The target is a bacterial protein containing a histidine kinase dimerisation and phosphoacceptor domain. The site is mostly helical, with small and hydrophobic residues flanked by charged ones, and our binder is a nanobody. Every structure and every effect on binding described here comes from a prediction model, not from a laboratory test.

The target sequence: MEVPAMPEDSPETLAHKLARWREARNLILSRFNHDVRAPLTAIVGFAELLGDEELTPEQRVYVQRILEATDKIVAILDEVQKVLHEVEQD

The starting nanobody: QVQLQESGGGLVQAGGSLRLSCAASGSVSRILYAGWYRQAPGKQRELVAHSILDRYIYYADSVKGRFTISRDNAKNTVYLQMNSLKPEDTAVYYCNALIVLRDLTIEEYWGQGTQVTVSS

Residues are numbered sequentially along each chain, not by an antibody scheme. Each design makes one swap in the running best, initially the starting nanobody, and is compared with it.

## Design 1: Leu98Gln

We begin in the binder's CDR3, where Leu98 rests against target Ala38 and Thr41. Glutamine here is expected to enhance affinity, and it enters the running best. It keeps both contacts and adds a hydrogen bond to the backbone of Ala38, which probably accounts for the gain.

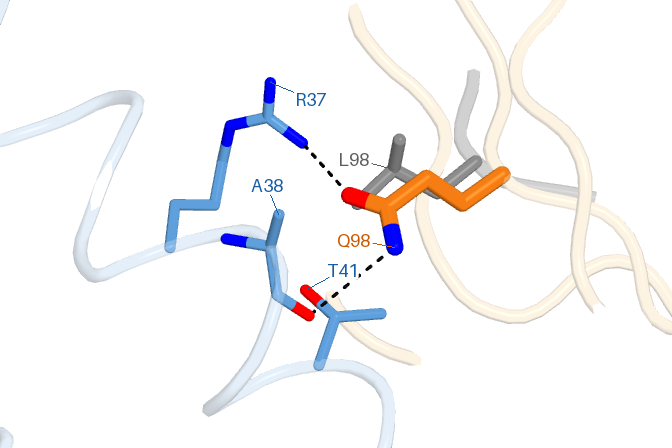
Leu98Gln beside target Arg37, Ala38 and Thr41, with the old side chain gray, the new one orange and the target's residues blue. Throughout, dashed lines are the polar contacts of just the one model drawn; the text follows the consensus of the predictions, so the two can differ.

## Design 2: Arg55His

Arg55, in CDR2, forms salt bridges with target Glu48 and Asp71 and touches Leu67. With histidine, predicted affinity is lower, so arginine stays. The model cannot place this variant reliably, but a shorter, mostly neutral side chain would struggle to serve both acids.

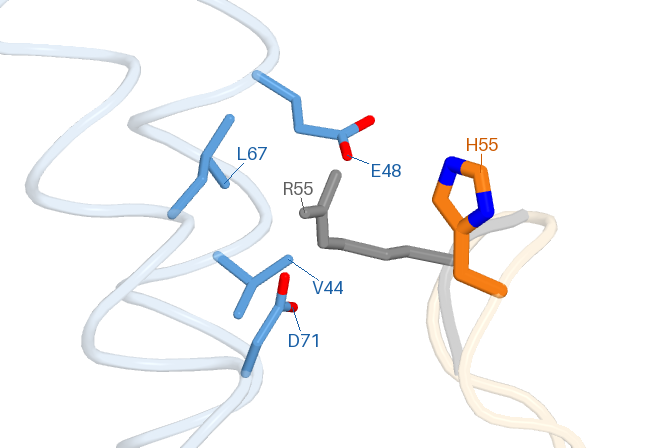
Arg55His with target Glu48, Leu67 and Asp71.

## Design 3: Tyr56Val

Next door, the binder's Tyr56 lies against target Val44, Asp71 and Val74 and hydrogen-bonds to Thr70 and Asp71. The valine design is predicted to bind far more weakly and is dropped. Its pose is uncertain, though valine plainly lacks both the ring's reach and the hydroxyl.

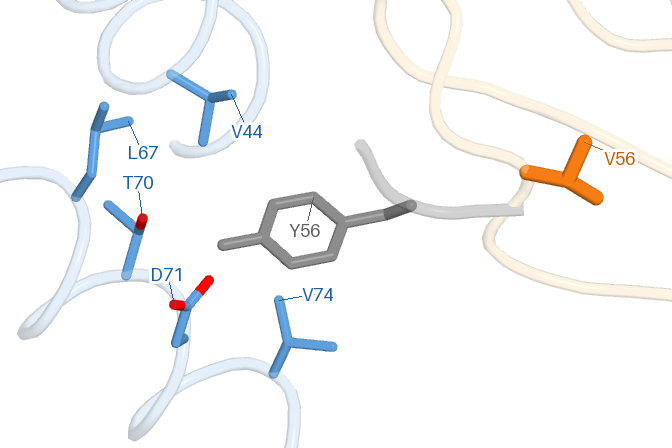
Tyr56Val, laid onto the earlier design's pose, with target Val44, Thr70, Asp71 and Val74.

## Design 4: Arg55Trp

Now tryptophan replaces the binder arginine that links target Glu48 and Asp71. The predicted effect is strongly negative, and we keep arginine. No dependable pose emerges; presumably a bulky, neutral ring cannot substitute for a positive charge between two carboxylates.

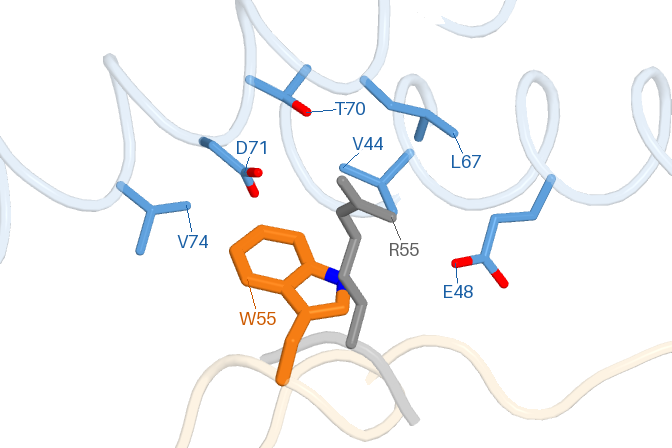
Arg55Trp with target Glu48, Leu67 and Asp71.

## Design 5: Gln98Ile

The binder's Gln98 touches target Ala38 and Thr41 and bonds to the Ala38 backbone. Isoleucine is inferior by the score, so glutamine remains. We have no trustworthy pose to inspect, but isoleucine, like the original leucine, has no side-chain group that could make that bond.

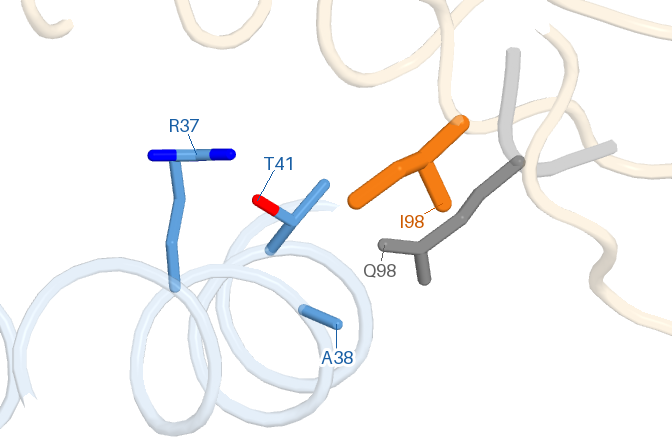
Gln98Ile near target Ala38 and Thr41.

## Design 6: Leu32Phe

Over in CDR1, Leu32 sits on target Thr41 and Gly45. With phenylalanine the nanobody is predicted to bind more tightly, and this becomes the running best. The ring retains those contacts and extends to Ala42, Phe46 and Leu49. Glycine and alanine leave a shallow stretch of helix that a broad, flat side chain seems well suited to cover.

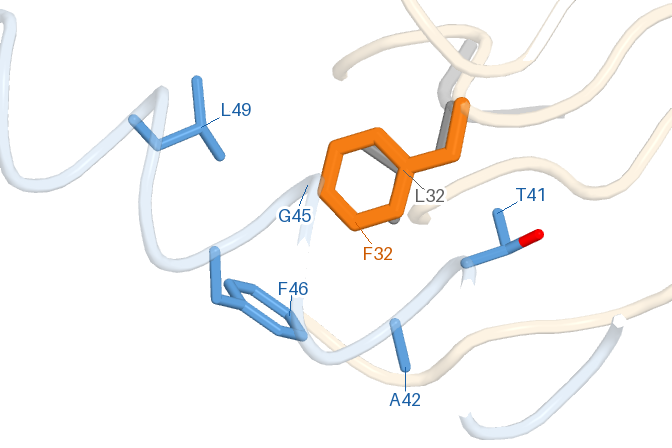
Leu32Phe with target Thr41, Ala42, Gly45, Phe46 and Leu49.

## Design 7: Phe32Ile

Isoleucine takes the place of that binder ring, which spans the target from Thr41 to Leu49. This swap is expected to reduce affinity, and we discard it. Isoleucine reaches only Thr41 and Gly45, as leucine did, and some CDR2 contacts slip too. Hydrophobicity alone appears insufficient without the ring's breadth.

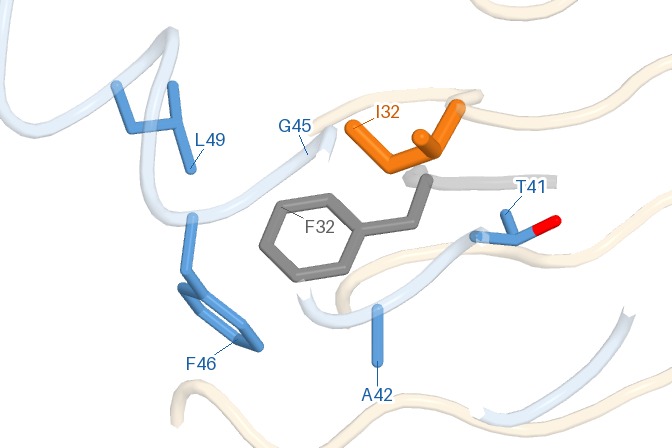
Phe32Ile with target Thr41, Ala42, Gly45, Phe46 and Leu49.

## Design 8: Leu53Gly

Leu53, in CDR2, leans on target Val44, Gly45 and Glu48. Removing its side chain leaves predicted affinity about the same, and the running best stands. Glycine only grazes Val44 and Glu48. Elsewhere, binder Arg55 loses its salt bridge to Glu48, while binder Arg30 gains one to target Asp52. Such exchanges may cancel, or leucine may contribute little.

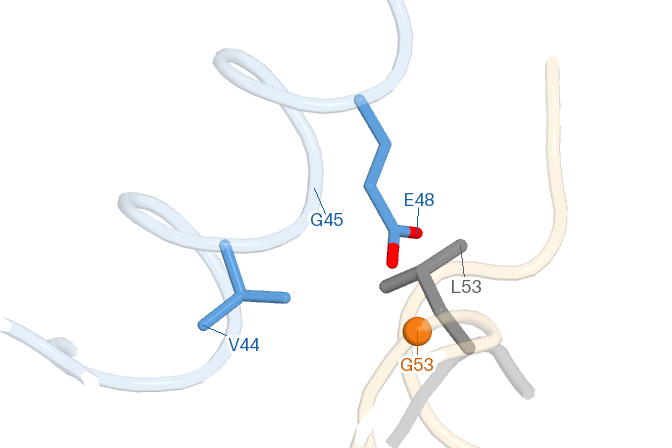
Leu53Gly with target Val44, Gly45 and Glu48.

## Design 9: Phe32Gln

Here the binder's Phe32, spread over target Thr41, Ala42, Gly45, Phe46 and Leu49, becomes glutamine. Predicted affinity is much lower, so phenylalanine stays. Glutamine touches only Gly45, and binder Glu108 loses a salt bridge to target Arg37. A polar amide is probably a poor match for this largely nonpolar patch.

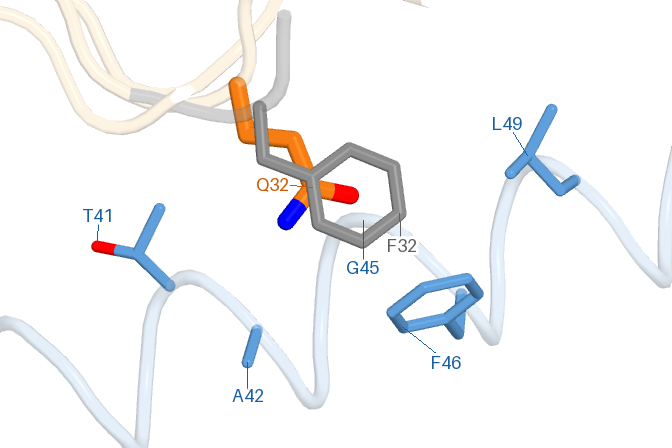
Phe32Gln with target Thr41, Ala42, Gly45, Phe46 and Leu49.

## Design 10: Leu53Arg

We return to the binder's Leu53, against target Val44, Gly45 and Glu48, and put in arginine. The predicted effect is positive, and we carry the swap forward. Arginine gives up Val44 but still lies along Gly45 and Glu48, now forming a salt bridge with the latter. Since leucine and glycine fare alike, the added charge is the likely advantage.

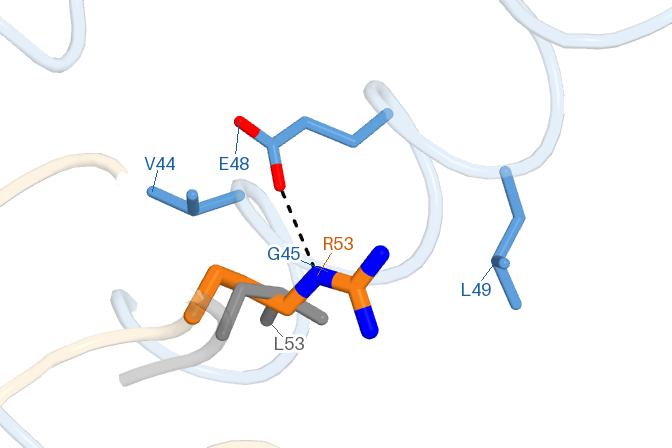
Leu53Arg with target Val44, Gly45 and Glu48.

## Design 11: Tyr58Glu

Further along CDR2, Tyr58 contacts target Asp78 and Gln81. The glutamate design is predicted to bind more weakly and is set aside. Its carboxylate lands close to Asp78, so the swap probably trades useful packing for repulsion between like charges.

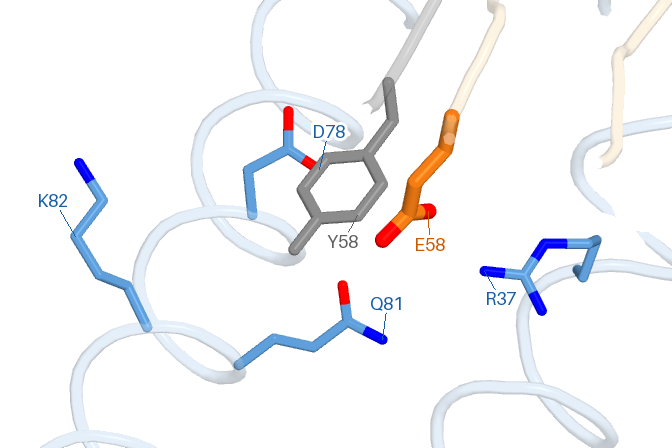
Tyr58Glu near target Asp78, Gln81 and Lys82.

## Design 12: Ile52Val

Ile52, also in CDR2, nestles against target Arg37, Thr41 and Val44. Trimming it to valine is expected to reduce affinity, and isoleucine is retained. Of those partners only Thr41 remains, suggesting that even one carbon less leaves this spot underfilled.

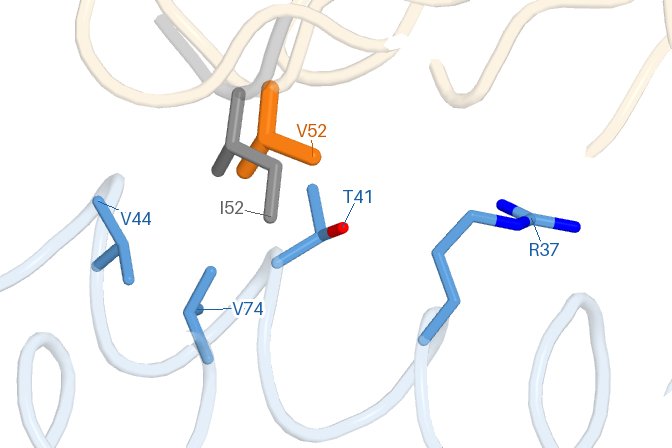
Ile52Val with target Arg37, Thr41 and Val44.

## Design 13: Gln98Trp

Tryptophan now replaces the binder glutamine that meets target Thr41 and bonds to the Ala38 backbone. By the score the design is inferior, and we keep glutamine. The indole touches Ala38 but loses both the bond and Thr41. Together with leucine and isoleucine, this suggests that a well-placed polar group matters more here than hydrophobic bulk.

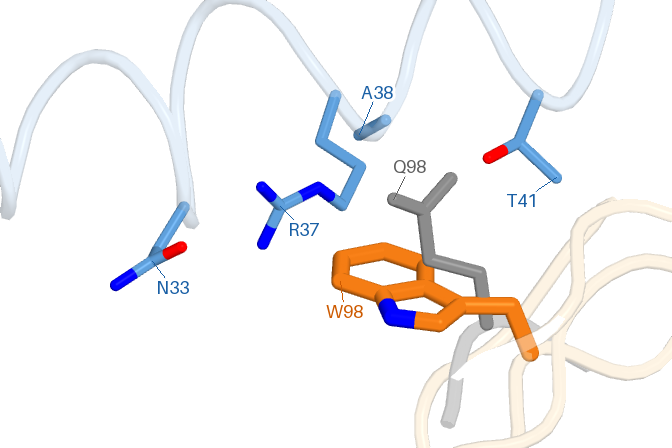
Gln98Trp with target Arg37, Ala38 and Thr41.

## Design 14: Tyr56Met

In the running best, Tyr56 packs among target Val44, Thr70, Asp71 and Val74, with hydrogen bonds to Thr70, Asp71 and the backbones of Leu67 and Asp71. Methionine has a strongly negative predicted effect and is rejected. It still touches Val44, Asp71 and Val74, yet makes none of the bonds. As with valine, a nonpolar side chain seems to do only part of tyrosine's job.

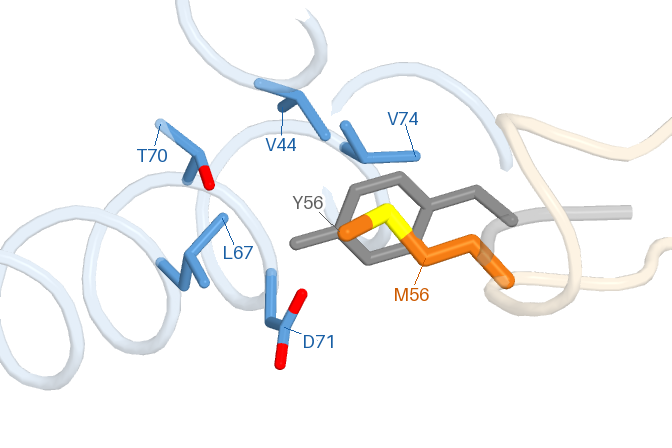
Tyr56Met with target Val44, Leu67, Thr70, Asp71 and Val74.

## Design 15: Leu104Ile

Leu104, in CDR3, just brushes target Phe46. With isoleucine, predicted affinity is essentially unchanged, so leucine stays. The new side chain settles against Phe46, while binder Tyr58 loses touch with target Asp78. This peripheral position seems indifferent between the two isomers.

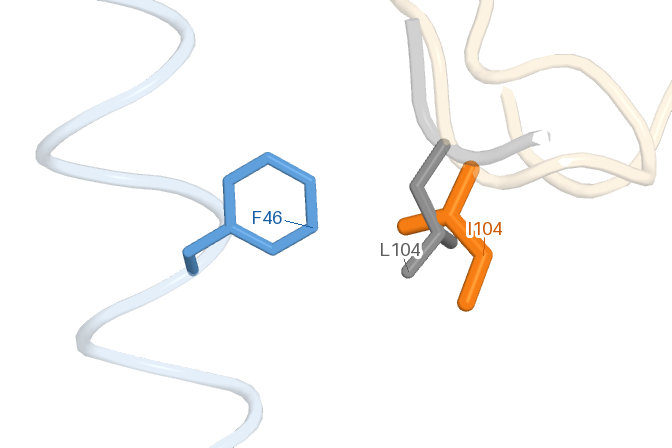
Leu104Ile beside target Phe46.

## Design 16: Ile52Tyr

This time the binder's Ile52, on target Arg37, Thr41 and Val44, grows into tyrosine. The design is predicted to bind much more weakly and goes no further. Tyrosine hydrogen-bonds to Arg37 and touches Thr41 and Val74, but leaves Val44, and binder Arg55 loses its salt bridge to target Glu48. The ring may be too large, shifting its neighbors; with the valine result, that points to a narrow size preference.

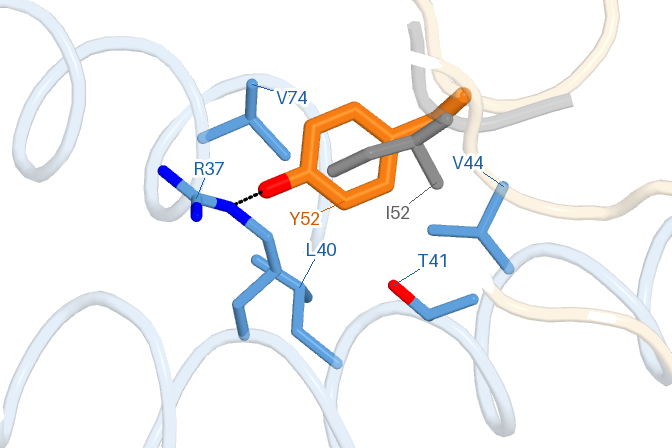
Ile52Tyr with target Arg37, Thr41, Val44 and Val74.

## Design 17: Asp54Asn

Asp54, in CDR2, has no consistent partner on the target. The predicted effect of asparagine is neutral, and we do not adopt it. It finds no steady partner either, so the charge here probably matters little to the interface.

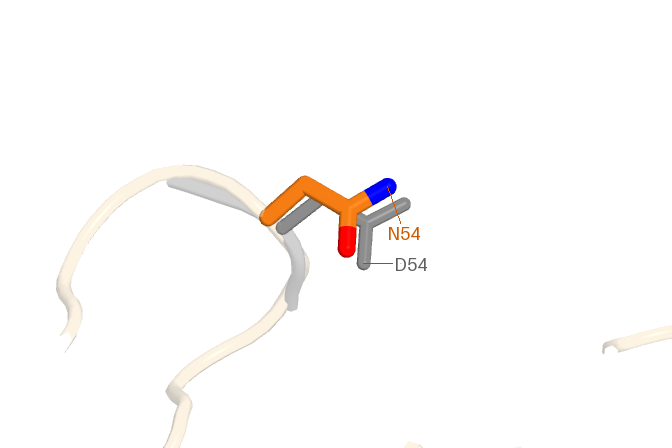
Asp54Asn, with no target residue close enough to be drawn.

## Design 18: Arg55Asn

The binder's Arg55 still bridges target Glu48 and Asp71 and lies against Glu48 and Leu67. Asparagine is expected to reduce affinity sharply, so arginine holds its place. The short amide makes no lasting contact with the target. Histidine, tryptophan and asparagine all lack arginine's combination of reach and positive charge, the likely common explanation.

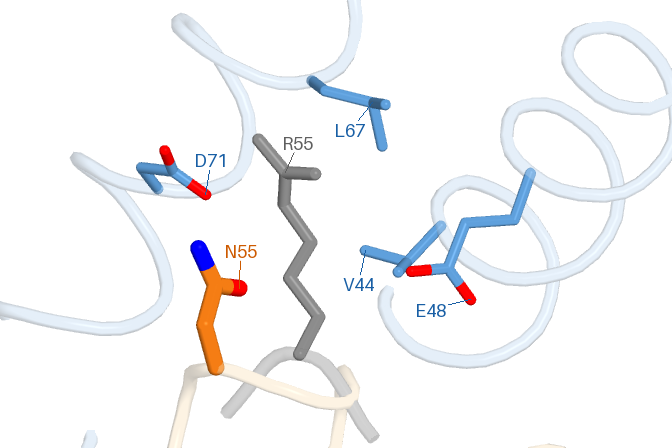
Arg55Asn with target Glu48, Leu67 and Asp71.

## Design 19: Ile106Met

Ile106, in CDR3, rests on target Ala42 and Phe46. Methionine scores about level with it, leaving the running best unchanged. It keeps Ala42 and loses Phe46, which binder Val100 picks up, perhaps making up the difference.

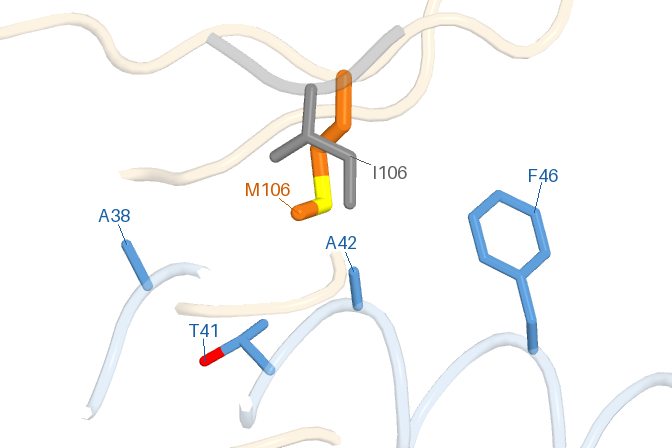
Ile106Met with target Ala42 and Phe46.

## The resulting nanobody

The best design overall is Design 10, carrying Leu32Phe + Leu53Arg + Leu98Gln. It is predicted to bind far more tightly than the starting nanobody, although the modelled interface is only moderately confident.

Its sequence: QVQLQESGGGLVQAGGSLRLSCAASGSVSRIFYAGWYRQAPGKQRELVAHSIRDRYIYYADSVKGRFTISRDNAKNTVYLQMNSLKPEDTAVYYCNAQIVLRDLTIEEYWGQGTQVTVSS

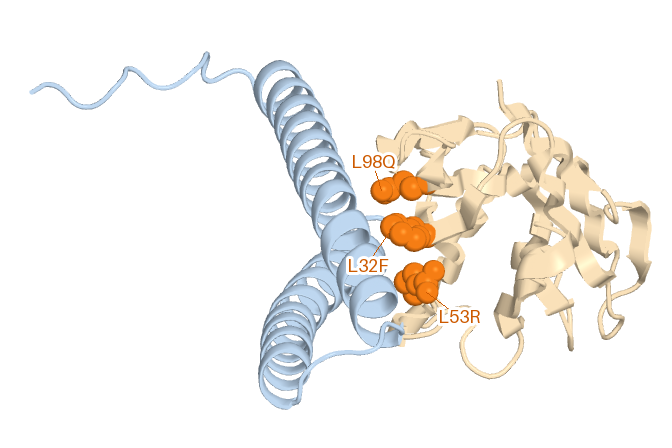
The whole final complex, with the target pale blue, the binder pale orange and the side chains that differ from the start as orange spheres.

## What this target wants

The predictions favor a binder anchored by CDR2, with Arg55 reaching target Glu48 and Asp71, and Tyr56 combining packing with hydrogen bonds around target Thr70 and Asp71. Binder position 52 does best with isoleucine's intermediate size, and position 53 with an arginine that also pairs with Glu48. Outside CDR2, the model prefers a broad aromatic ring at binder position 32, over target Gly45 and its neighbors, and a glutamine at 98 that can bond to the target's Ala38 backbone.

The same predictions argue against removing the charge at binder position 55, putting a purely nonpolar side chain at 56, shrinking or greatly enlarging 52, using a smaller or polar residue at 32, or placing a hydrophobic one at 98. An acid at 58, facing target Asp78, is also disfavored. Binder positions 54, 104 and 106 tolerate the conservative swaps tried, with no predicted gain.